# Reshaping an antibody Fv against a putative addiction module antidote protein

The target is a putative addiction module antidote protein from Pseudomonadota. The site combines a short strand near its N-terminus with the helices that follow, offering exposed backbone, hydrophobic side chains and several acidic residues.

Target sequence: MLIKLSPYDAAQLLDSEEMIEEYLLAVCEDGTSSEIARALGAIARARGITELAHKTGLTRQALYKALSGEGNPELATITKVAEALGLRLTLVRAPKNKQDAA

Starting Fv: VH: QVQLVQSGAEVKKPGSSVKVSCKASGGNVRNFPLSWVRQAPGQGLEWMGWIIPSYGTANYAQKFQGRVIITADESSNTAYMELNSLKSEDTAVYYCAKGRPQFGNGEEILGPGAFDIWGQGTMVTVSS VL: DIVLTQTPLSLPVSLGDQASISCRSSQSLLDEYGRNQLHWYLQKPGQSPKLLIYKASRRYSGVPDRFSGSGSGTDFTLKISRVEAEDLGVYFCSQSLGDSPVTFGAGTKLELK

Folding the sequences together gives this model.
């Protein structure tokens, strides 16, 4: 039962901190760097690209490019975007695989 | 944390209808999958259908197509399941459950996902 | 509909034992993005089901690490490394592949010997 989301529908979906956290969890568990960048782009559209440009000191064009999923944005750019969205990039320990220990 | 609270138990006669409500609190569920799942006494779980309240269109398991109506009211953060033409085999506990959206390419929901929050259940007894 | 077959249907244990429950699907549960849409629930007597494991191997928030899920495609396993009294109840596997109705296994009752 597939439900397709347009860019506007994705922004409407991300209307609460709970949904934003669920969306990011889902993408970061399995997602490529492209999918993660695109997810941050959806959140940025939900919050407002113009305000994000102001907070990060980046142009709207730079944000669009960095968050399109089509490029290879620098880690510093992604960090600025995350912080401006109220998020913090972190590293967590990968799960220990007990099956490999057998 | 979101909680789902369902309406109280009901005793119904065959041929009648029942409408069970499921109210969310502690968070807005308008954009999350909400499913209805039933469990006959001593039996397993049977999925009936789902809705994303903001989209308003429900999807039904084929077995229930034509007898079940799933709706949602965004303003009250409440979903509803109505089951018509009740039979004795419809005696069950009816659960609403919130899904974790099964995202595809970040721009689609593929299905209702895993059910991370369940209502307390509503016993519906159909007896003559 | 996708049929999920759980074995065993009843699993008597002593506290502290390791327990293992199998779920076999009538078709692959890999979605088109390579994710296993297979989930595990525990239903204690008189309670609603509670999510334990999602996408075959991921522990839901607050679930103890003695629970682990494994498998892919059609064959899946839930393991409990040291059974505690709070773990007793009925375990269900479920699939949410998305292009078909959600279905559940018949359940495995984990009970004291």
């Amino acid at each position: 039962m597939l439900i397709k989301l347009s860019p506007y529908d994705a922004a409407q979906l991300l209307d609460s901190e709970e949904m934003i956290e669920e969306y990011l969890l889902a993408v970061c568990e399995d997602g490529t760097s492209s999918e993660i960048a695109r997810a941050l782009g959806a959140i940025a559209r939900a919050r407002g690209i113009t305000e994000l440009a102001h907070k990060t000191g980046l142009t709207r064009q730079a944000l669009y490019k960095a968050l399109s999923g089509e490029g290879n944005p620098e880690l510093a750019t992604i960090t600025k975007v995350a912080e401006a969205l109220g998020l913090r990039l972190t590293l967590v320990r990968a799960p220990k695989n007990k099956q490999d220990a057998a | 944390q979101v909680q789902l609270v369902q309406s109280g138990a009901e005793v119904k006669k065959p041929g009648s209808s029942v409408k069970v409500s499921c109210k969310a609190s502690g968070g807005n569920v308008r954009n999350f999958p909400l499913s209805w799942v039933r469990q006959a006494p001593g039996q397993g779980l049977e999925w009936m259908g789902w809705i994303i309240p903001s989209y308003g269109t429900a999807n039904y398991a084929q077995k229930f197509q034509g007898r079940v109506i799933i709706t949602a009211d965004e303003s009250s953060n409440t979903a509803y399941m109505e089951l018509n033409s009740l039979k004795s085999e419809d005696t069950a506990v009816y659960y609403c459950a919130k899904g974790r959206p099964q995202f595809g390419n970040g721009e689609e929901i593929l299905g209702p996902g895993a059910f991370d929050i369940w209502g307390q259940g509503t016993m519906v007894t159909v007896s003559s | 509909d996708i049929v999920l077959t759980q074995t065993p249907l009843s699993l008597p244990v002593s506290l502290g034992d390791q327990a293992s429950i199998s779920c076999r699907s009538s078709q692959s549960l890999l979605d088109e993005y390579g994710r296993n849409q297979l989930h595990w629930y525990l239903q204690k007597p008189g309670q609603s089901p509670k999510l334990l494991i999602y996408k075959a191997s991921r522990r839901y928030s607050g679930v103890p690490d003695r629970f682990s899920g494994s498998g892919s495609g059609t064959d899946f396993t839930l393991k409990i490394s040291r059974v505690e009294a709070e773990d007793l109840g009925v375990y269900f596997c479920s699939q949410s592949l998305g292009d078909s109705p959600v279905t559940f296994g018949a359940g495995t009752k984990l009970e004291l010997k």

All structures and binding outcomes described here come from computation, and none has been measured. Residues are numbered sequentially along each chain, not by an antibody convention. Each mutant is built from, and compared with, the best design so far, called the incumbent.

## Mutant 1: heavy N59→I and heavy G106→S

Heavy N59 in CDR-H2 rests against target M1, while the backbone of heavy G106 in CDR-H3 hydrogen-bonds to target Y23. With isoleucine and serine in their places, predicted affinity decreases sharply.

No reliable binding arrangement emerges, so contacts cannot explain the loss. Glycine may permit a loop shape that serine resists, but either replacement could be responsible.

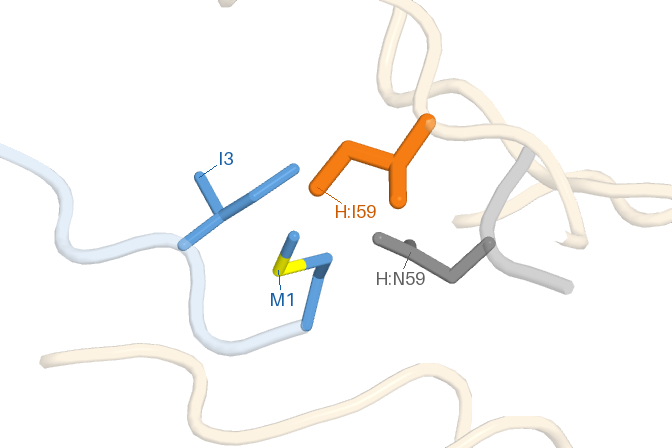
Heavy N59→I near target M1 and I3, with the old side chain gray, the new one orange and target residues blue. Dashes in these pictures mark polar contacts in a single prediction; the text follows the consensus of the predictions, so the two can differ.

## Mutant 2: heavy R30→F and light R35→N

Heavy R30 in CDR-H1, which forms a salt bridge with target D15, becomes phenylalanine. Light R35 in CDR-L1, which has no consistent partner, becomes asparagine. The result is a large decrease in predicted affinity.

The modelled complex is too uncertain to interpret, although removing positive charge plausibly weakens attraction to this acidic site.

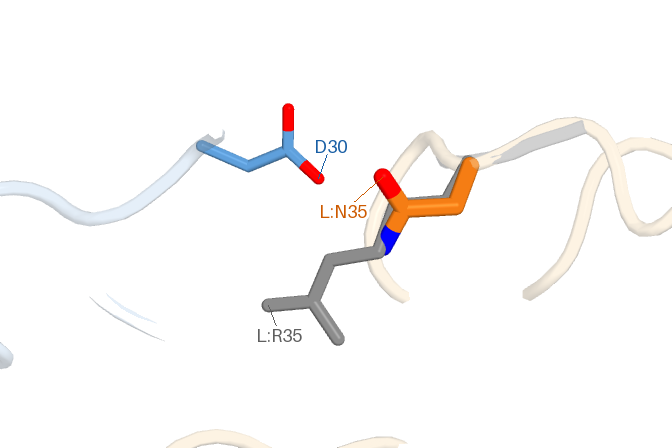
Light R35→N near target D30, with the mutant laid onto the earlier design's pose.

## Mutant 3: heavy G26→N and heavy E107→W

Heavy G26 in CDR-H1 makes no lasting contact, whereas heavy E107 in CDR-H3 pairs its backbone with that of target L5. Predicted affinity decreases steeply on replacing them with asparagine and tryptophan.

The Fv cannot be placed with confidence, leaving the cause open. A bulky ring or a lost glycine might disturb the loops.

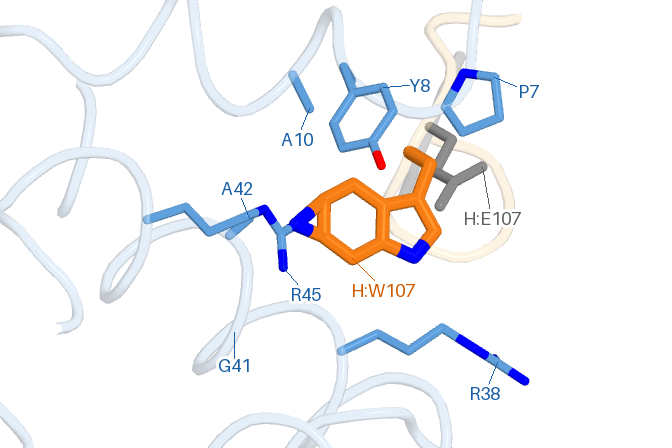
Heavy E107→W with target residues including P7, Y8, A10 and R38.

## Mutant 4: heavy T57→V and heavy E108→F

Valine replaces heavy T57, a CDR-H2 residue with no regular contact. Phenylalanine replaces heavy E108 in CDR-H3, which forms a salt bridge with target K4. Predicted affinity increases greatly, and this mutant becomes the incumbent.

Heavy V57 still lacks a steady partner, but heavy F108 nestles among target L5, A10, M19 and Y23. The pose shifts, and backbone pairing moves along the loop: heavy F108 now bonds to target L5, and heavy L110 to target I3. Heavy K98 takes over from heavy R100 in bridging to target E22, and heavy N28 gains a hydrogen bond to target D15.

Burying an aromatic ring between strand and helices is the likeliest source of the gain, though the two replacements are not tested separately.

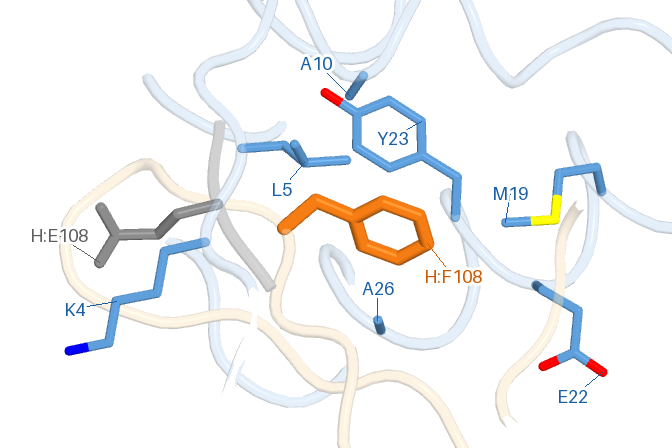
Heavy E108→F with target residues including K4, L5, A10, M19 and Y23.

## Mutant 5: heavy R30→Y and heavy E107→K

In the new incumbent, heavy R30 still bridges to target D15, and heavy E107 lies against target K4 and L5. Tyrosine and lysine at these positions bring a large decrease in predicted affinity.

There is no dependable structure to inspect. The new lysine might repel target K4, and losing the arginine's salt bridge could matter both here and in mutant 2.

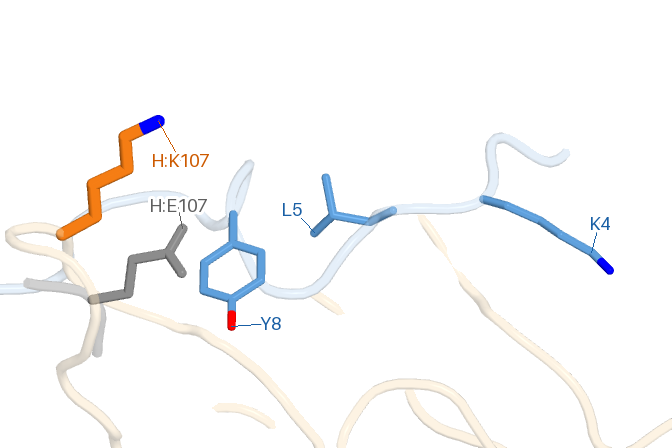
Heavy E107→K beside target K4, L5 and Y8.

## Mutant 6: heavy Y55→R and heavy L110→A

Heavy Y55 in CDR-H2 covers target I3 and L5, and heavy L110 in CDR-H3 shares a backbone hydrogen bond with target I3. When they become arginine and alanine, predicted affinity decreases.

Heavy A110 keeps the backbone bond, but heavy R55 reaches only target I3. Some contacts form elsewhere, while heavy N28 loses its bond to target D15. Both replacements reduce hydrophobic surface, probably leaving the strand less well covered.

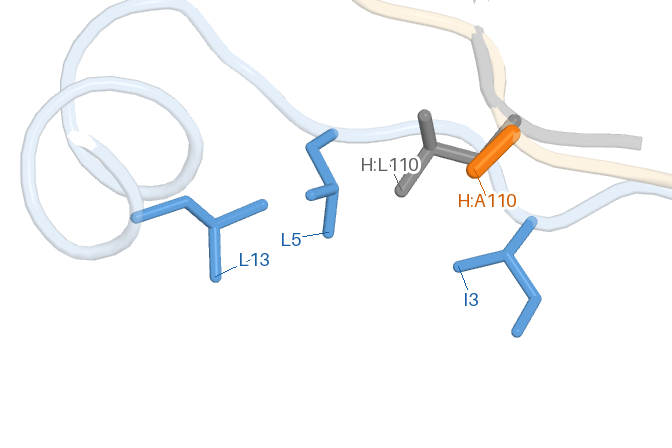
Heavy L110→A near target I3, L5 and L13.

## Mutant 7: heavy G27→L and heavy N105→G

Heavy G27 in CDR-H1 grazes target E18 and becomes leucine. Heavy N105 in CDR-H3 brushes target E35 and becomes glycine. Predicted affinity increases, so both replacements are carried forward in a new incumbent.

Heavy L27 now leans on target M19, while heavy G105 stays at the fringe of target E35. The added hydrophobic contact may help, or glycine may let CDR-H3 turn more easily. The pair does not separate these explanations.

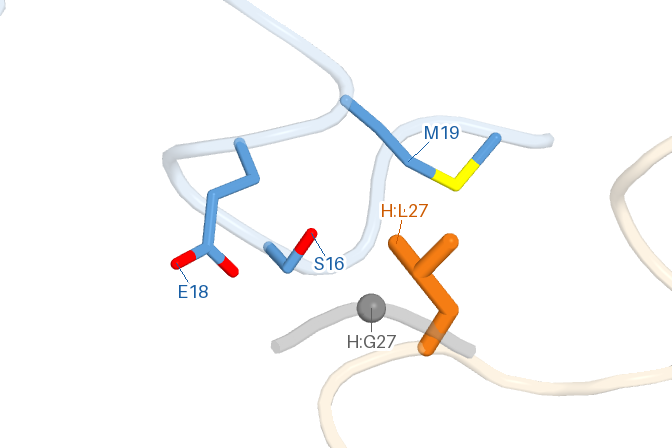
Heavy G27→L near target S16, E18 and M19.

## Mutant 8: heavy Y55→R and heavy L110→A

The replacements of mutant 6 return in a different setting. Heavy Y55 now contacts target I3, L5 and L13, and heavy L110 touches target L5 and Y23 besides bonding to the strand. Here predicted affinity decreases sharply.

Heavy R55 retains contact with target L5 and forms a salt bridge with target D9, while heavy A110 keeps only the backbone bond. The new charge pair apparently cannot repay the lost packing. This incumbent has more packing to lose at these positions, which may explain the larger penalty.

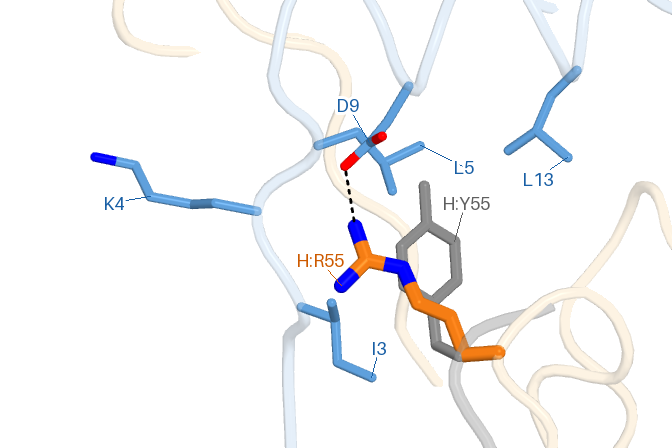
Heavy Y55→R with target I3, K4, L5, D9 and L13.

## Mutant 9: heavy F103→R and heavy F108→L

Two CDR-H3 rings change. Heavy F103, lying across target A26, V27, G31 and E35, becomes arginine. Heavy F108, surrounded by target P7, A10, Y23, V27 and A39, becomes leucine. A large decrease in predicted affinity follows.

Heavy R103 keeps the ring's neighbours, adding a salt bridge to target E35 and a hydrogen bond to the backbone of target D30. Heavy L108 stays paired with the strand but no longer reaches target P7, V27 or A39. An underfilled pocket may outweigh the polar gains, even with new salt bridges to target E29 elsewhere.

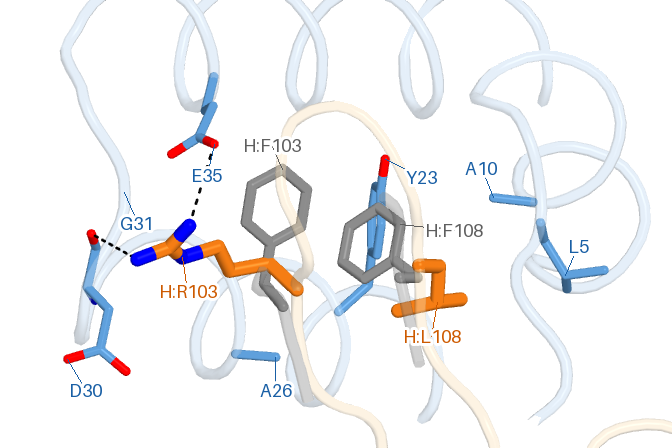
Heavy F108→L and heavy F103→R with target residues including L5, A10, Y23, D30 and E35.

## Mutant 10: heavy G99→N and heavy F108→L

Leucine again replaces the pocket residue heavy F108, now alongside asparagine at heavy G99, a CDR-H3 position that skims target E22. Predicted affinity decreases.

Heavy N99 finds no stable partner, and heavy L108 touches target L5, A10 and Y23 as in mutant 9. The shared replacement suggests that leucine is too small for this pocket. The milder loss hints that heavy R103 carries its own cost in the earlier mutant.

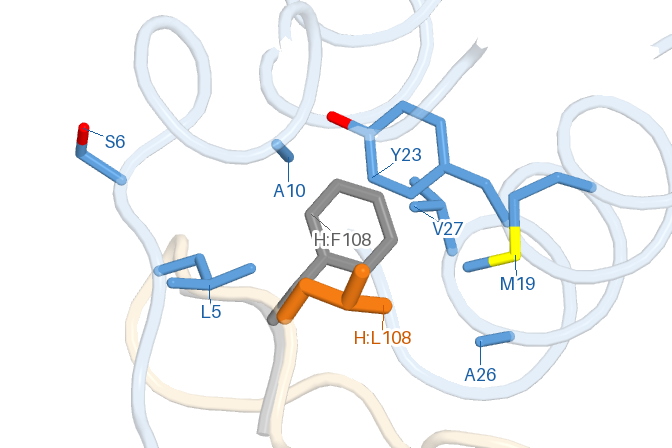
Heavy F108→L with target residues including L5, A10, Y23 and V27.

## Mutant 11: heavy P101→F and heavy L110→I

Heavy P101 in CDR-H3 sits against target E22 and Y23, and heavy L110 against target L5 and Y23. Phenylalanine and isoleucine leave predicted affinity about the same, and the incumbent stays.

Heavy F101 contacts target L13, M19 and Y23, and its backbone bonds to target E22. Heavy I110 holds the strand but loses target Y23, while heavy F108 loses target V27. Gains and losses may roughly cancel.

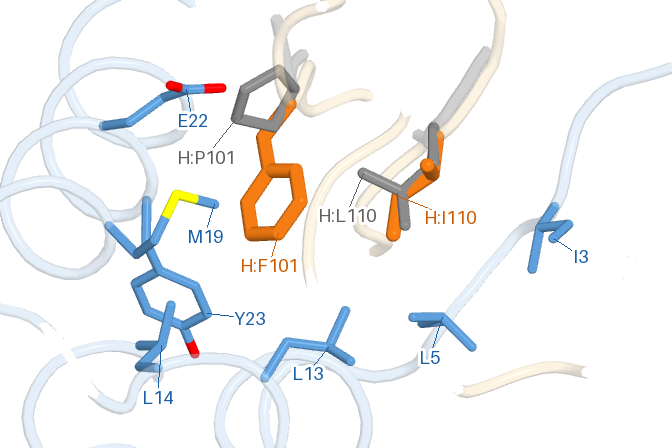
Heavy P101→F and heavy L110→I with target residues including L5, L13, M19, E22 and Y23.

## Mutant 12: heavy L110→G and light G98→N

Glycine replaces heavy L110, the neighbour of target L5 and Y23. Asparagine replaces light G98 in CDR-L3, which just reaches target M1 and L2. Predicted affinity decreases greatly.

Light N98 settles against target L2, but heavy G110 retains only its backbone bond to target I3, and heavy F108 loses target A39. As with alanine, backbone pairing seems insufficient without a substantial side chain. Glycine may also loosen the loop.

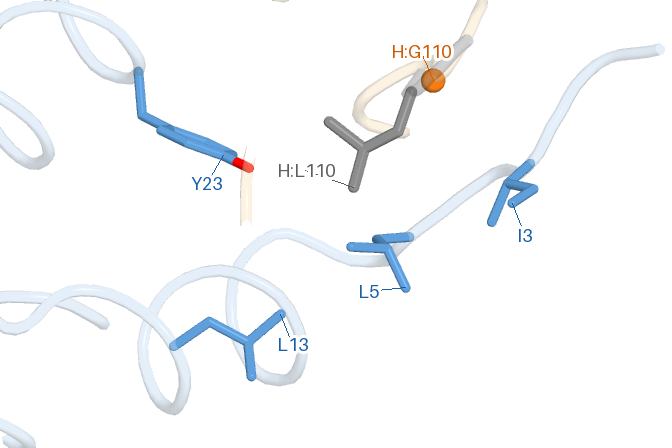
Heavy L110→G near target I3, L5, L13 and Y23.

## Mutant 13: heavy Y55→S and heavy F108→I

Heavy Y55, spanning target I3, L5 and L13, becomes serine, and heavy F108, in the pocket beside target Y23, becomes isoleucine. Together they decrease predicted affinity.

Heavy S55 has no persistent contact. Heavy I108 keeps its backbone bond and touches target A10 and Y23, but misses target P7, V27 and A39. Both smaller side chains probably contribute by burying less surface.

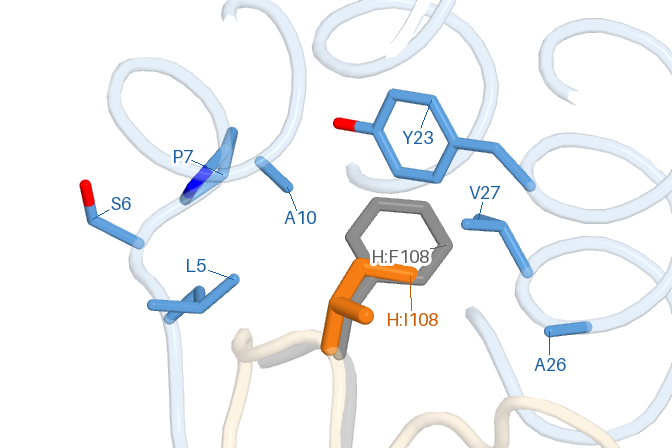
Heavy F108→I with target residues including P7, A10, Y23 and V27.

## Mutant 14: heavy F103→Y and light L30→V

Heavy F103, over target A26, V27, G31 and E35, becomes tyrosine. Light L30 in CDR-L1, without a regular target partner, becomes valine. Predicted affinity is essentially unchanged, and neither replacement is kept.

Heavy Y103 preserves the ring's contacts and hydrogen-bonds to target E35, while light V30 remains uninvolved. Heavy G106 loses its own bond to target E35, so one polar contact may simply substitute for another.

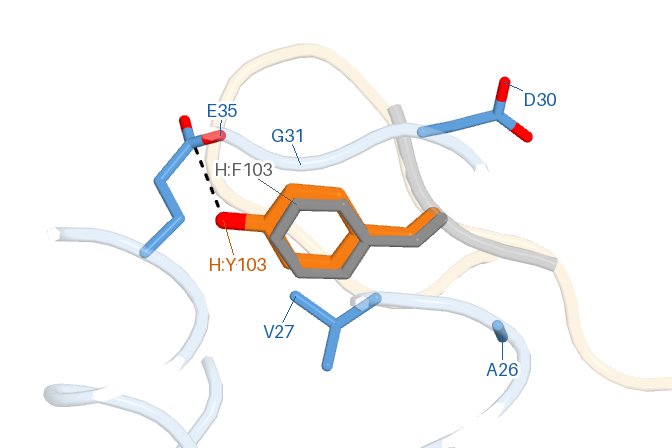
Heavy F103→Y with target A26, V27, D30, G31 and E35.

## Mutant 15: heavy V57→I and light S57→D

Heavy V57 has only a glancing contact with target I3, as does light S57 in CDR-L2 with target D100. With isoleucine and aspartate, predicted affinity holds about level, so the incumbent remains.

Heavy I57 meets target I3 more fully, and light D57 lightly brushes target P95 and N97. These changes appear too peripheral to matter much.

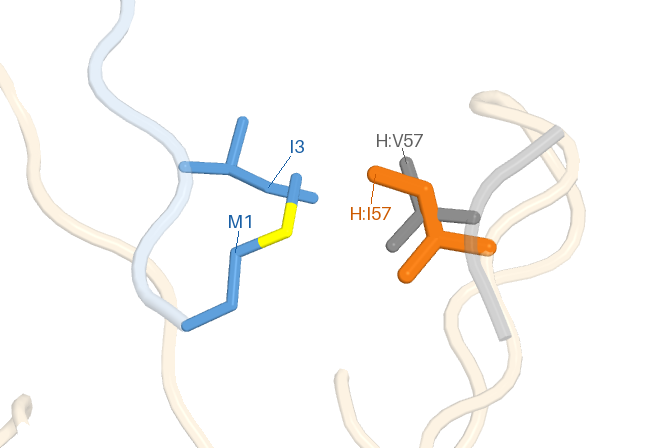
Heavy V57→I near target M1 and I3.

## Mutant 16: heavy L27→G and heavy Y55→F

Heavy L27, which contacts target M19, reverts to glycine. Heavy Y55, over target I3, L5 and L13, becomes phenylalanine. There is little change in predicted affinity, and the incumbent is retained.

Heavy F55 keeps the same partners, suggesting that the ring matters more than the hydroxyl. Heavy G27 only grazes target S16 and M19, but heavy F32 picks up contact with that methionine. Either the leucine contributes little to the gain in mutant 7, or its removal is compensated here.

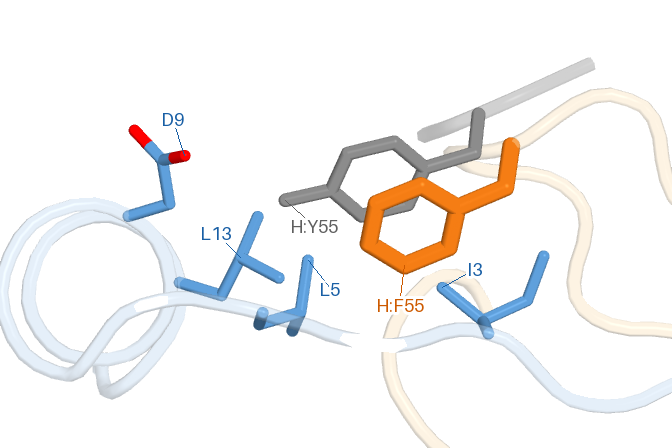
Heavy Y55→F with target I3, L5, D9 and L13.

## Mutant 17: heavy Y55→G and heavy L110→F

Glycine replaces heavy Y55, which covers target I3, L5 and L13, and phenylalanine replaces heavy L110 beside target L5 and Y23. Predicted affinity decreases.

Heavy F110 keeps the leucine's contacts and adds packing against target I3, whereas heavy G55 no longer engages the target. The missing CDR-H2 ring is the likelier cause, although heavy F108 also loses target A39.

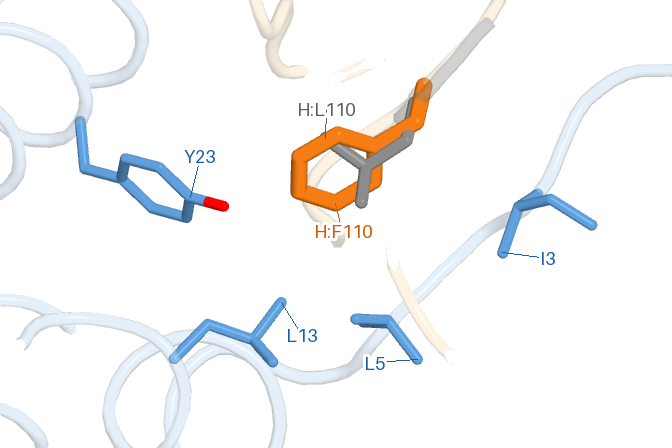
Heavy L110→F with target I3, L5, L13 and Y23.

## The final design

The best design overall is mutant 7, carrying heavy G27→L, T57→V, N105→G and E108→F with an unchanged light chain. Its predicted affinity is far above that of the start, and its interface is modelled with confidence.

Final Fv: VH: QVQLVQSGAEVKKPGSSVKVSCKASGLNVRNFPLSWVRQAPGQGLEWMGWIIPSYGVANYAQKFQGRVIITADESSNTAYMELNSLKSEDTAVYYCAKGRPQFGGGEFILGPGAFDIWGQGTMVTVSS VL: DIVLTQTPLSLPVSLGDQASISCRSSQSLLDEYGRNQLHWYLQKPGQSPKLLIYKASRRYSGVPDRFSGSGSGTDFTLKISRVEAEDLGVYFCSQSLGDSPVTFGAGTKLELK

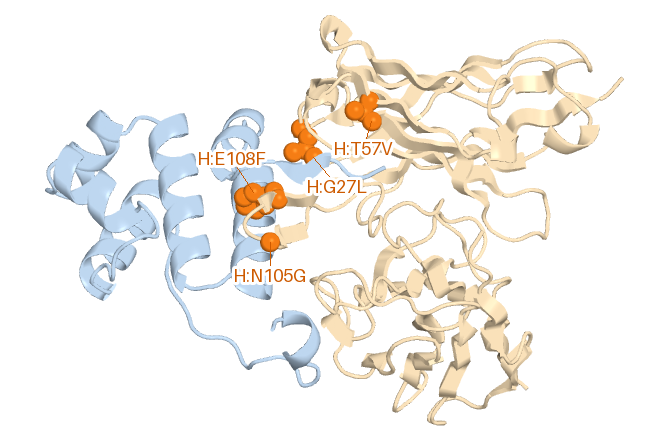
The whole final complex, with the target pale blue, the binder pale orange and side chains that differ from the start as orange spheres.

## What this target wants from a binder

The predictions favor a CDR-H3 that pairs with the target's strand and fills the hydrophobic space beside it. Heavy 108 bonds to the backbone of target L5, and designs with phenylalanine there fare better than those with glutamate, leucine or isoleucine. Heavy 110 bonds to the backbone of target I3 and appears to need a sizeable hydrophobic side chain, such as leucine or isoleucine.

Aromatic rings are favored around this core. Tyrosine or phenylalanine suits both heavy 55, over target I3, L5 and L13, and heavy 103, over target A26 and V27. Complementary charges line the modelled rim: heavy K98 meets target E22, light R35, K55 and R58 meet the patch of target E29 and D30, and light E32 meets target K4.

The predictions disfavor alanine or glycine at heavy 110 and trading the aromatic rings for small or charged residues, even when a salt bridge results. Mutants altering heavy R30, G106 or E107 also fare poorly, for less clear reasons. Because every mutant carries two replacements, these preferences remain inferences, firmest where different pairings agree.